# A nanobody against a response regulatory domain-containing protein from Gemmatimonadota

Target sequence: MPTPDDDATRLAVLIISHDPLASALLGAAVEIAGHAPHFPQDGERVRVSLLRVRPRLVLVDCEHDEACSESFVGPSLMTGARILLFRSSRSRVPVKDFVSRLGLRTVELPSDSAFLMQQIRDSLAH

Starting nanobody, numbered sequentially along the chain: EVQLVESGGGVVQPGGSLRLSCVASRIDFGLLFMAWYRQTPGNQRDWLATIGIFGTKTYADSVKGRFTVSRDNAKNTVYLQMNSLRPEDTALYYCRDEVFKYWGQGTLVTVSS

In silico complex, binder last:
């Protein structure tokens, strides 16, 4: 049977990526970090996903144009959610100006699994 | 091509129990975050429960305490144990792969006295 403290410390984490393999790997990392992964539904705009899930942390793939945008990230921060951006080391998409302006953290993939889990835990702390 | 096939639906009296099964084929089940949804006529599919790759379970408030999701990776199967069923639980029940976004065809649950 699950222990009672799992419910008390488990936070919702919304994962937004067009790449199903990246979504699975990020979901696994969130689960191993002790938290609950959530994903956008079919055809759901990312703003709707945000309001439905009410996440404490949003993991955003920088290649996801709708989510990796100031128009999504700004309102997400206003809800009190933390943002952690992910970028493929092979990505040709330039880093957008709002990322540095808002002081957001970007983690490259592939990444050591322990480092990835620690970034998720650090983002959820405080 | 990925297939998700639900089974175990049927007619049950209020207060009864049912166990739904969903078998996945042609996909690496070990990479799937599996979920259960239900749908009544004229409405969108409502999320009920999700089970992660390592067994992390989450539930909608409407079913928490009554429904239990579980998985058996050796059988490529996810289950929904439904207890204390109510007439408002009458719906078509779907399993779903949250990562690759495939849907099953659904299994009907009818709760009536």
């Amino acid at each position: 049977m699950p222990t009672p403290d799992d419910d008390a410390t488990r936070l919702a984490v919304l994962i937004i990526s067009h790449d199903p393999l990246a979504s699975a790997l990020l979901g696994a990392a969130v689960e191993i970090a002790g938290h609950a992964p959530h994903f956008p539904q079919d055809g759901e705009r990312v703003r709707v996903s945000l309001l439905r899930v009410r996440p404490r942390l949003v993991l955003v793939d920088c290649e996801h144009d709708e989510a990796c945008s100031e128009s999504f990230v700004g309102p997400s921060l206003m809800t009190g959610a933390r943002i952690l951006l992910f970028r493929s080391s092979r990505s040709r998409v330039p880093v957008k100006d709002f990322v540095s302006r808002l002081g957001l953290r970007t983690v490259e993939l592939p990444s050591d699994s322990a480092f990835l889990m620690q970034q998720i835990r650090d983002s959820l702390a405080h | 091509e990925v297939q998700l096939v639900e089974s175990g639906g049927g007619v049950v009296q209020p207060g009864g129990s049912l166990r739904l099964s969903c078998v996945a084929s042609r996909i690496d089940f070990g990479l799937l975050f599996m979920a259960w949804y239900r749908q009544t006529p004229g409405n969108q599919r409502d999320w009920l429960a999700t089970i992660g790759i390592f067994g992390t379970k989450t539930y909608a408030d409407s079913v928490k305490g009554r429904f239990t999701v579980s998985r058996d990776n050796a059988k490529n199967t996810v289950y929904l144990q439904m207890n204390s069923l109510r007439p408002e639980d009458t719906a078509l029940y779907y399993c779903r792969d949250e990562v690759f976004k495939y849907w099953g065809q659904g299994t009907l649950v009818t709760v009536s006295s």

All structures and outcomes here were computed, and none was measured.

## 1. p.Phe33Leu

The binder's Phe33, in CDR1, lay against the target's Gly27, Pro37 and Phe39. Carrying p.Phe33Leu, the modelled complex appeared far less stable than the baseline, the starting nanobody. The variant could not be placed reliably and was discarded. Leucine probably lacked the reach and flat face to cover this patch.

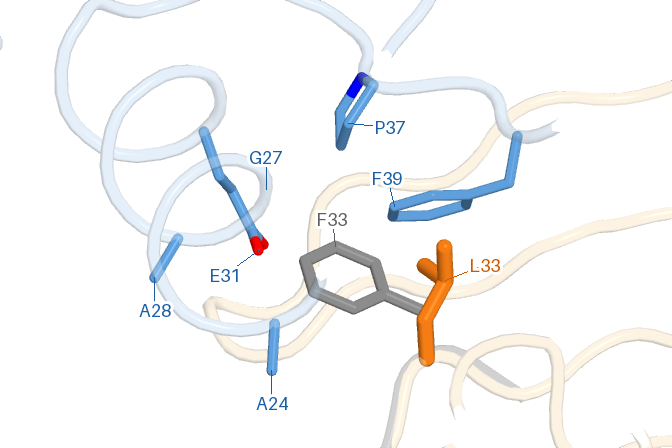
The p.Phe33Leu variant laid onto the earlier pose near target Gly27, Pro37 and Phe39, with the old side chain gray, the new one orange and target residues blue. Dashes in these pictures mark polar contacts in a single prediction; the discussion ignores those that don't recur across predictions.

## 2. p.Phe33Tyr

This edit added a hydroxyl to the same ring, beside target Gly27, Pro37 and Phe39. The prediction for p.Phe33Tyr was affinity-enhancing, and the variant became the baseline.

Tyr33 kept those contacts, reached target Ala24 and Glu31, and hydrogen-bonded to Glu31 and the backbone of Gly27 and Ala28. Elsewhere, binder Thr56 gained contact with target Ala36, while binder Glu98 eased away from target Phe39. The hydroxyl probably anchored the ring to the target helix without sacrificing nonpolar contact.

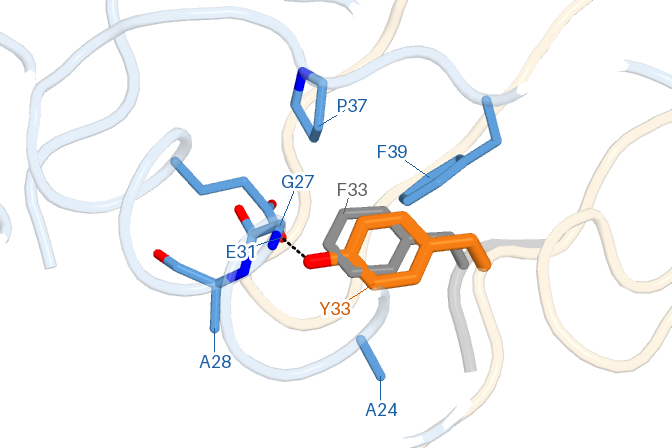
The p.Phe33Tyr edit with target Ala24, Gly27, Ala28, Glu31, Pro37 and Phe39.

## 3. p.Glu98Gln

Binder Glu98, in CDR3, only grazed target Phe39 and Pro40. With p.Glu98Gln, the predicted hold on the target was essentially unchanged, and glutamate stayed. Glutamine, similar in shape but neutral, made the same faint contacts, suggesting that the charge mattered little.

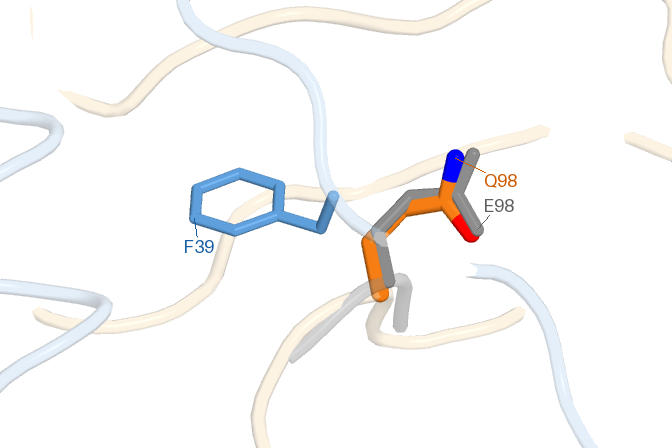
The p.Glu98Gln edit beside target Phe39.

## 4. p.Leu31Tyr

Binder Leu31, in CDR1, brushed target Leu21 and Ala24. If p.Leu31Tyr was made, the nanobody was expected to bind worse, so leucine stayed. Tyrosine kept only the light touch on Ala24, and the backbone of binder Gly55 lost its hydrogen bond to target Glu31. The larger ring may have shifted the neighbouring loops.

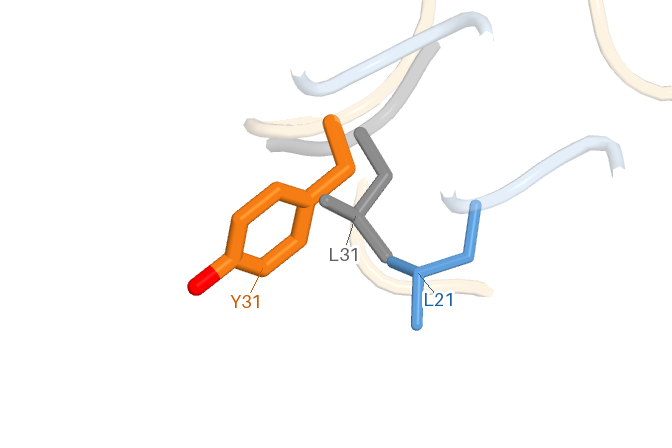
The p.Leu31Tyr edit beside target Leu21.

## 5. p.Arg96Gln

Binder Arg96, in CDR3, had formed a salt bridge with target Asp42 in the starting design, but in the baseline it made only glancing contact. Predicted binding of the p.Arg96Gln variant was far stronger than that of the baseline, which it replaced.

Gln96 was just as marginally in touch with Asp42, so the contacts did not explain the gain. One possibility was that a shorter, neutral side chain suited the base of the loop better than a charge without a close partner.

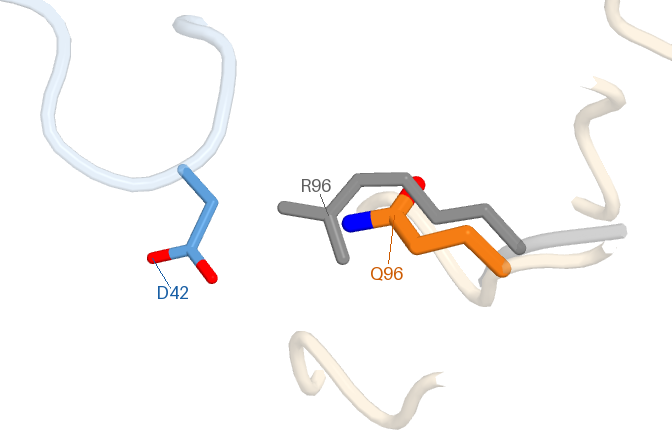
The p.Arg96Gln edit beside target Asp42.

## 6. p.Gly52Val

Binder Gly52, in CDR2, made slight contact with target Glu31. The calculation flagged p.Gly52Val as probably far looser than the baseline, and it was dropped. No dependable binding arrangement emerged. A side chain here may have crowded the stretch of CDR2 whose backbone bonded to Glu31.

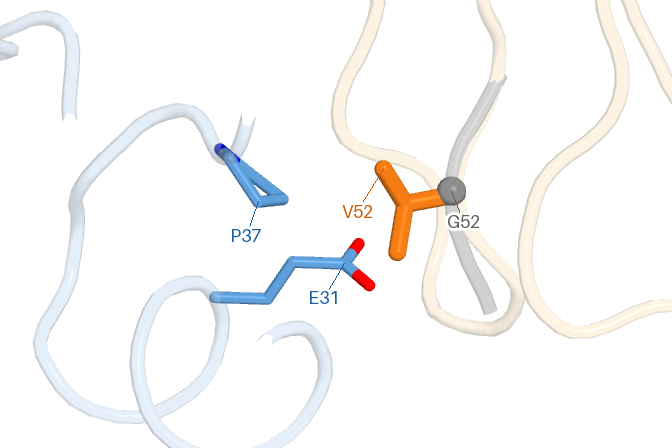
The p.Gly52Val variant laid onto the earlier pose near target Glu31 and Pro37.

## 7. p.Val99Phe

Binder Val99, in CDR3, nestled against target Pro20, Ser23 and Phe39. Carrying p.Val99Phe, the modelled complex appeared much less stable than the baseline, and valine was retained. The variant's position on the target was uncertain. The space between the helix and Phe39 probably suited a compact side chain and could not admit a ring.

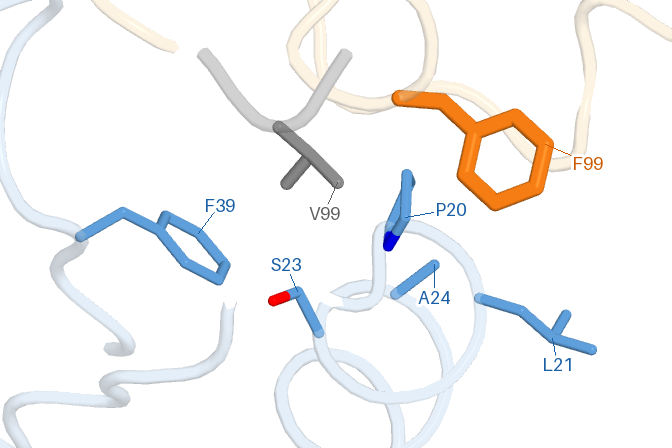
The p.Val99Phe edit with target Pro20, Leu21, Ser23, Ala24 and Phe39.

## 8. p.Gly52Phe

Binder Gly52, at the edge of target Glu31, was next given an aromatic ring. In prediction, p.Gly52Phe was strongly affinity-reducing, and glycine stayed. Again no trustworthy complex was obtained. Together with the valine variant, this suggested that the position needed glycine's small size or backbone freedom.

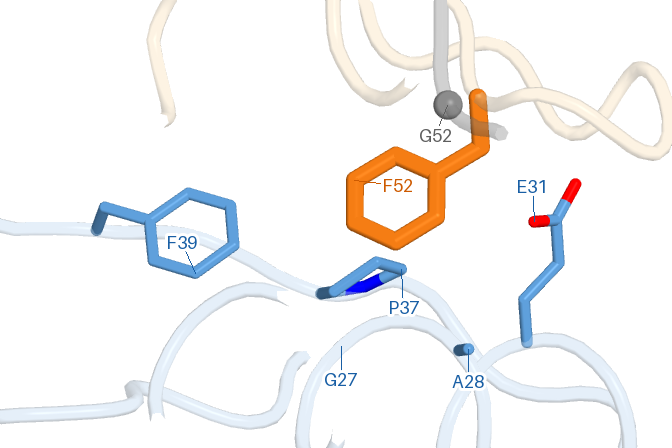
The p.Gly52Phe edit with target Gly27, Ala28, Glu31, Pro37 and Phe39.

## 9. p.Tyr33Lys

Binder Tyr33 spanned the target from Ala24, Gly27 and Glu31 to Pro37 and Phe39, with hydrogen bonds to the helix. With p.Tyr33Lys, the predicted hold loosened sharply, and the edit was rejected. The model gave no convincing placement. Lysine could in principle have paired with Glu31, but a flexible, charged chain was probably a poor substitute for a ring on this largely nonpolar patch.

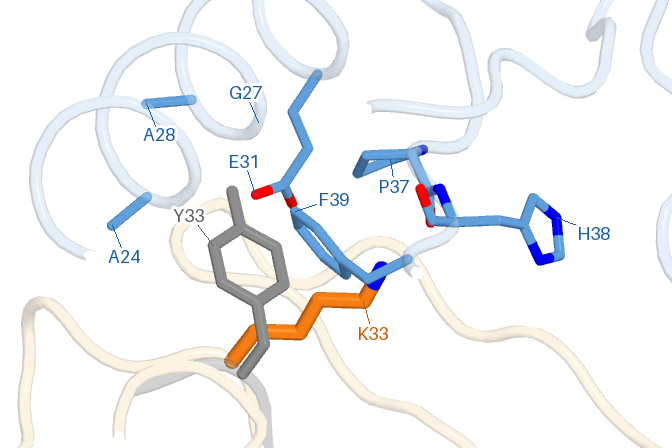
The p.Tyr33Lys variant laid onto the earlier pose near target Gly27, Glu31, Pro37 and Phe39.

## 10. p.Glu98Gly

This edit removed the side chain of binder Glu98, which skimmed target Phe39 and Pro40. With p.Glu98Gly made, the nanobody was expected to bind far worse, and the baseline stood. Its placement became unreliable, which the loss of such faint contacts hardly explained. Glycine may have left CDR3 too flexible.

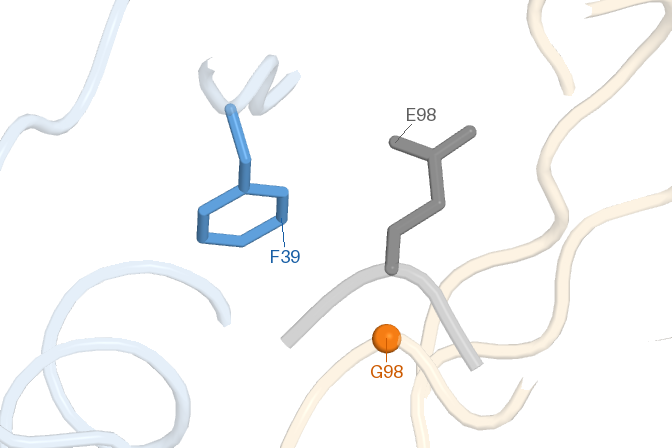
The p.Glu98Gly edit beside target Phe39.

## 11. p.Ile53Leu

Binder Ile53, in CDR2, rested on target Ala24 and hydrogen-bonded through its backbone to Glu31. The p.Ile53Leu variant had predicted binding on par with the baseline and was not adopted. Leucine gave up the Ala24 contact but kept the hydrogen bond, which was probably the more important interaction.

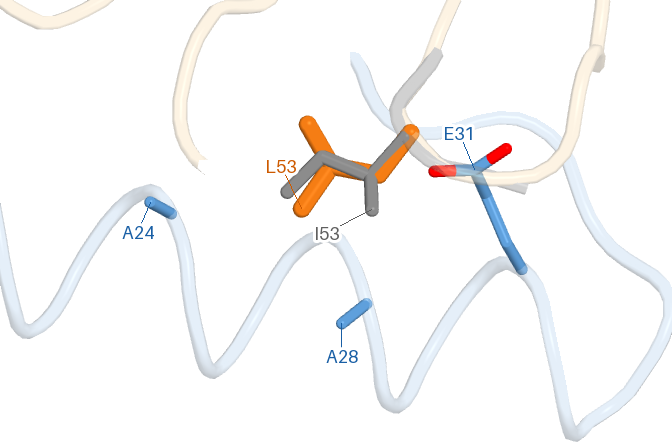
The p.Ile53Leu edit with target Ala24, Ala28 and Glu31.

## 12. p.Phe100Leu

Binder Phe100, in CDR3, leaned on target Pro20. The model marked p.Phe100Leu as probably looser than the baseline, so phenylalanine stayed. Leucine still met Pro20, while binder Leu31, which by now sat against target Leu21, lost that contact. Aromatic faces stack well on proline rings, and leucine may have been a poorer partner.

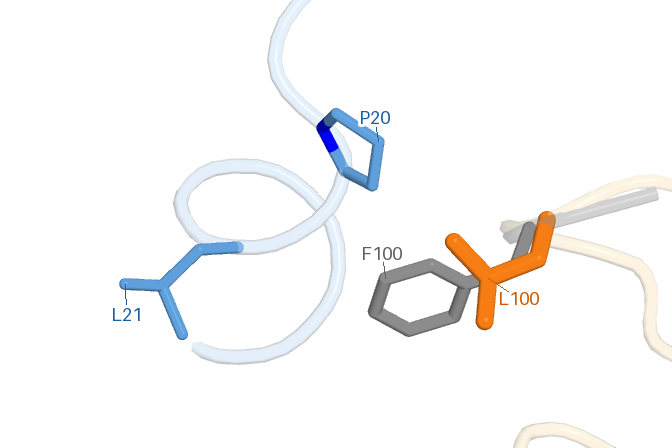
The p.Phe100Leu edit with target Pro20 and Leu21.

## 13. p.Tyr33Leu

Leucine was tried again at binder position 33, now replacing the tyrosine that bonded to the target helix and covered Pro37 and Phe39. Carrying p.Tyr33Leu, the computed complex appeared far less stable than the baseline, and Tyr33 remained. As with the earlier leucine and lysine, no credible arrangement was found, pointing to a need for an aromatic ring.

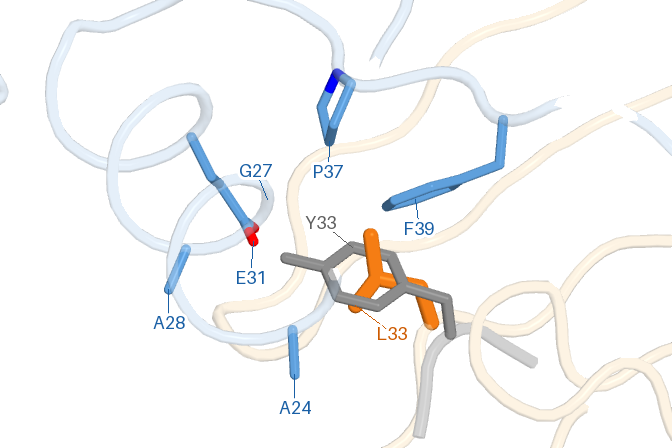
The p.Tyr33Leu edit with target Gly27, Ala28, Glu31, Pro37 and Phe39.

## 14. p.Phe100Tyr

This edit added a hydroxyl to binder Phe100, the ring on target Pro20. The prediction for p.Phe100Tyr was affinity-neutral, and the baseline was kept. Tyrosine preserved the Pro20 contact without adding a hydrogen bond. Binder Leu31 again lost contact with target Leu21, so that loss alone was unlikely to explain the p.Phe100Leu result, and the ring seemed the more likely distinction.

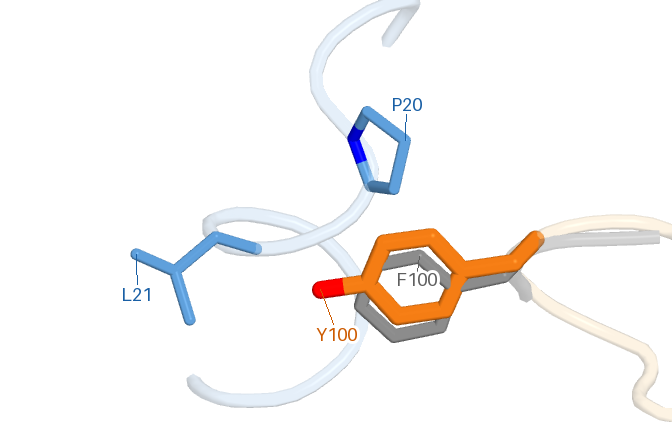
The p.Phe100Tyr edit with target Pro20 and Leu21.

## 15. p.Phe54Leu

Binder Phe54, in CDR2, covered target Ala28, Glu31 and Ile32, and its backbone hydrogen-bonded to Glu31. With p.Phe54Leu, the modelled hold was about the same, and phenylalanine stayed. Leucine lost Ala28 but preserved the rest, so a smaller hydrophobic side chain apparently sufficed at this end of the helix.

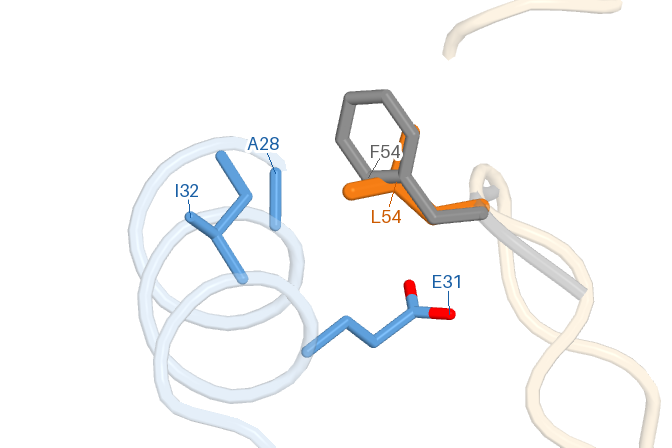
The p.Phe54Leu edit with target Ala28, Glu31 and Ile32.

## 16. p.Thr56Lys

Binder Thr56, in CDR2, fitted against target Arg10, Glu31 and Ala36, bonding to Glu31 through both backbone and side chain. If p.Thr56Lys was made, binding was predicted to be far worse, and the edit was discarded. The complex could not be modelled with confidence. Lysine removed the hydroxyl and probably forced a long, positive side chain into a snug site beside Arg10.

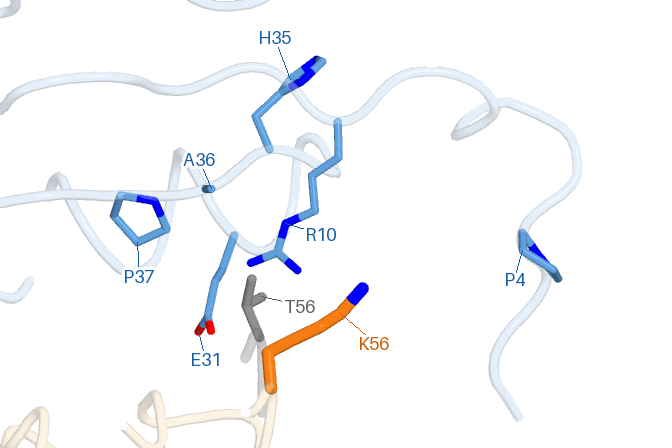
The p.Thr56Lys edit with target Arg10, Glu31, His35, Ala36 and Pro37.

## 17. p.Gly55Ala

Binder Gly55, in CDR2, offered a backbone hydrogen bond to target Glu31. For the p.Gly55Ala variant, computed binding matched the baseline closely, and glycine was kept. Alanine maintained the bond and reached target Pro4. There seemed to be room for a methyl group, but little to gain from it.

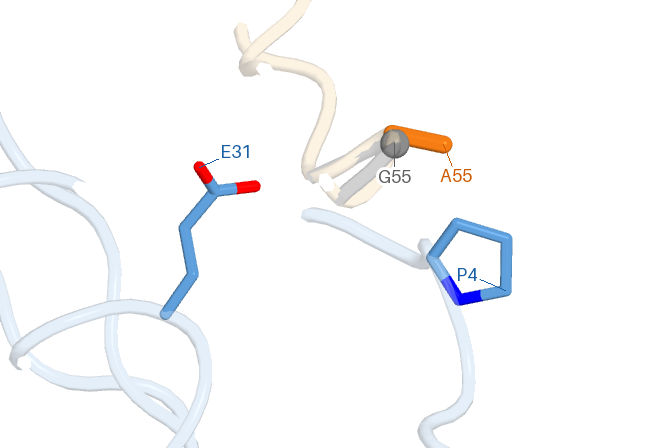
The p.Gly55Ala edit with target Pro4 and Glu31.

## 18. p.Lys57Arg

Binder Lys57, in CDR2, hydrogen-bonded through its backbone to target Arg10. The calculation flagged p.Lys57Arg as probably indistinguishable from the baseline, and lysine stayed. Arginine retained the bond, as might be expected when a like-charged side chain replaces another at a main-chain contact.

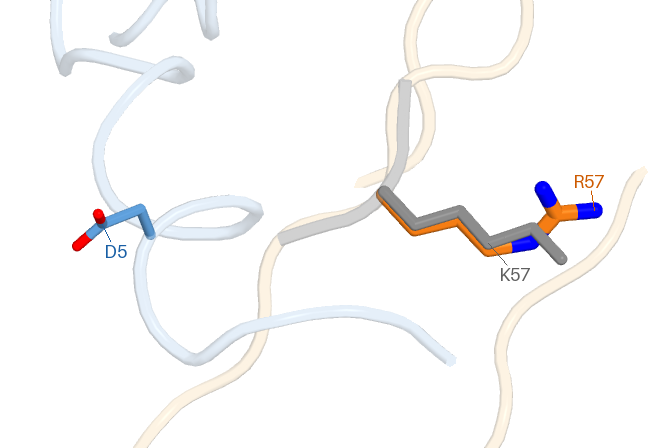
The p.Lys57Arg edit beside target Asp5.

## 19. p.Glu98Ile

Binder Glu98, lightly touching target Phe39 and Pro40, was exchanged for a branched hydrophobic residue. Carrying p.Glu98Ile, the modelled complex appeared far less stable than the baseline, and the edit was dropped.

Isoleucine sat more closely against Phe39, while binder Leu31 lost contact with target Leu21. These changes did not account for so large an effect. Since glutamine was tolerated and glycine was not, a long, polar side chain may have helped maintain the shape of CDR3.

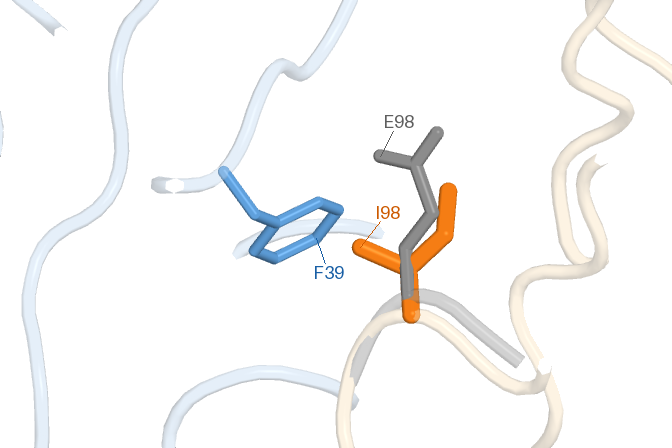
The p.Glu98Ile edit beside target Phe39.

## The resulting design

The best design carried p.Phe33Tyr+p.Arg96Gln. It was predicted to bind far better than the starting nanobody, with a confidently modelled interface.

Final sequence: EVQLVESGGGVVQPGGSLRLSCVASRIDFGLLYMAWYRQTPGNQRDWLATIGIFGTKTYADSVKGRFTVSRDNAKNTVYLQMNSLRPEDTALYYCQDEVFKYWGQGTLVTVSS

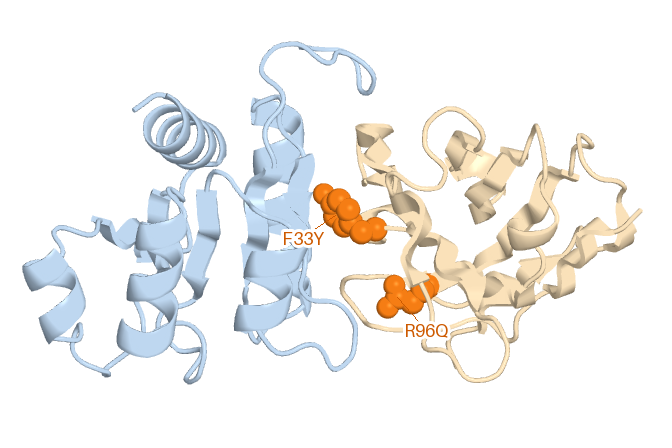
The whole final complex, with the target pale blue, the binder pale orange and the side chains that differ from the start as orange spheres.

## What the predictions favored for this target

The interface centred on the target helix from Pro20 to Ile32 and the adjacent stretch from Ala36 to Asp42. At binder position 33, the predictions favored an aromatic ring bridging the two, best of all tyrosine with its hydrogen bonds to the helix. Target Glu31 was held by the backbone of binder residues 53 to 56 and by the side chains of Tyr33 and Thr56. This arrangement went with glycine at 52 and a small hydroxyl-bearing residue at 56, while conservative edits at 53, 54, 55 and 57 made little difference.

Around target Pro20 and Leu21, the predictions favored compact valine at binder position 99, an aromatic ring at 100 and leucine over tyrosine at 31. They also favored glutamine over arginine at 96, and glutamate or glutamine at 98, although direct contacts explained neither preference. Binder Lys101 and framework Trp103 hydrogen-bonded to the backbone of target Pro40 and to Asp42, respectively, but were never varied.

The largest predicted losses marked what to avoid: losing the ring at 33, adding bulk at 52 or 99, placing lysine at 56, and putting glycine or isoleucine at 98.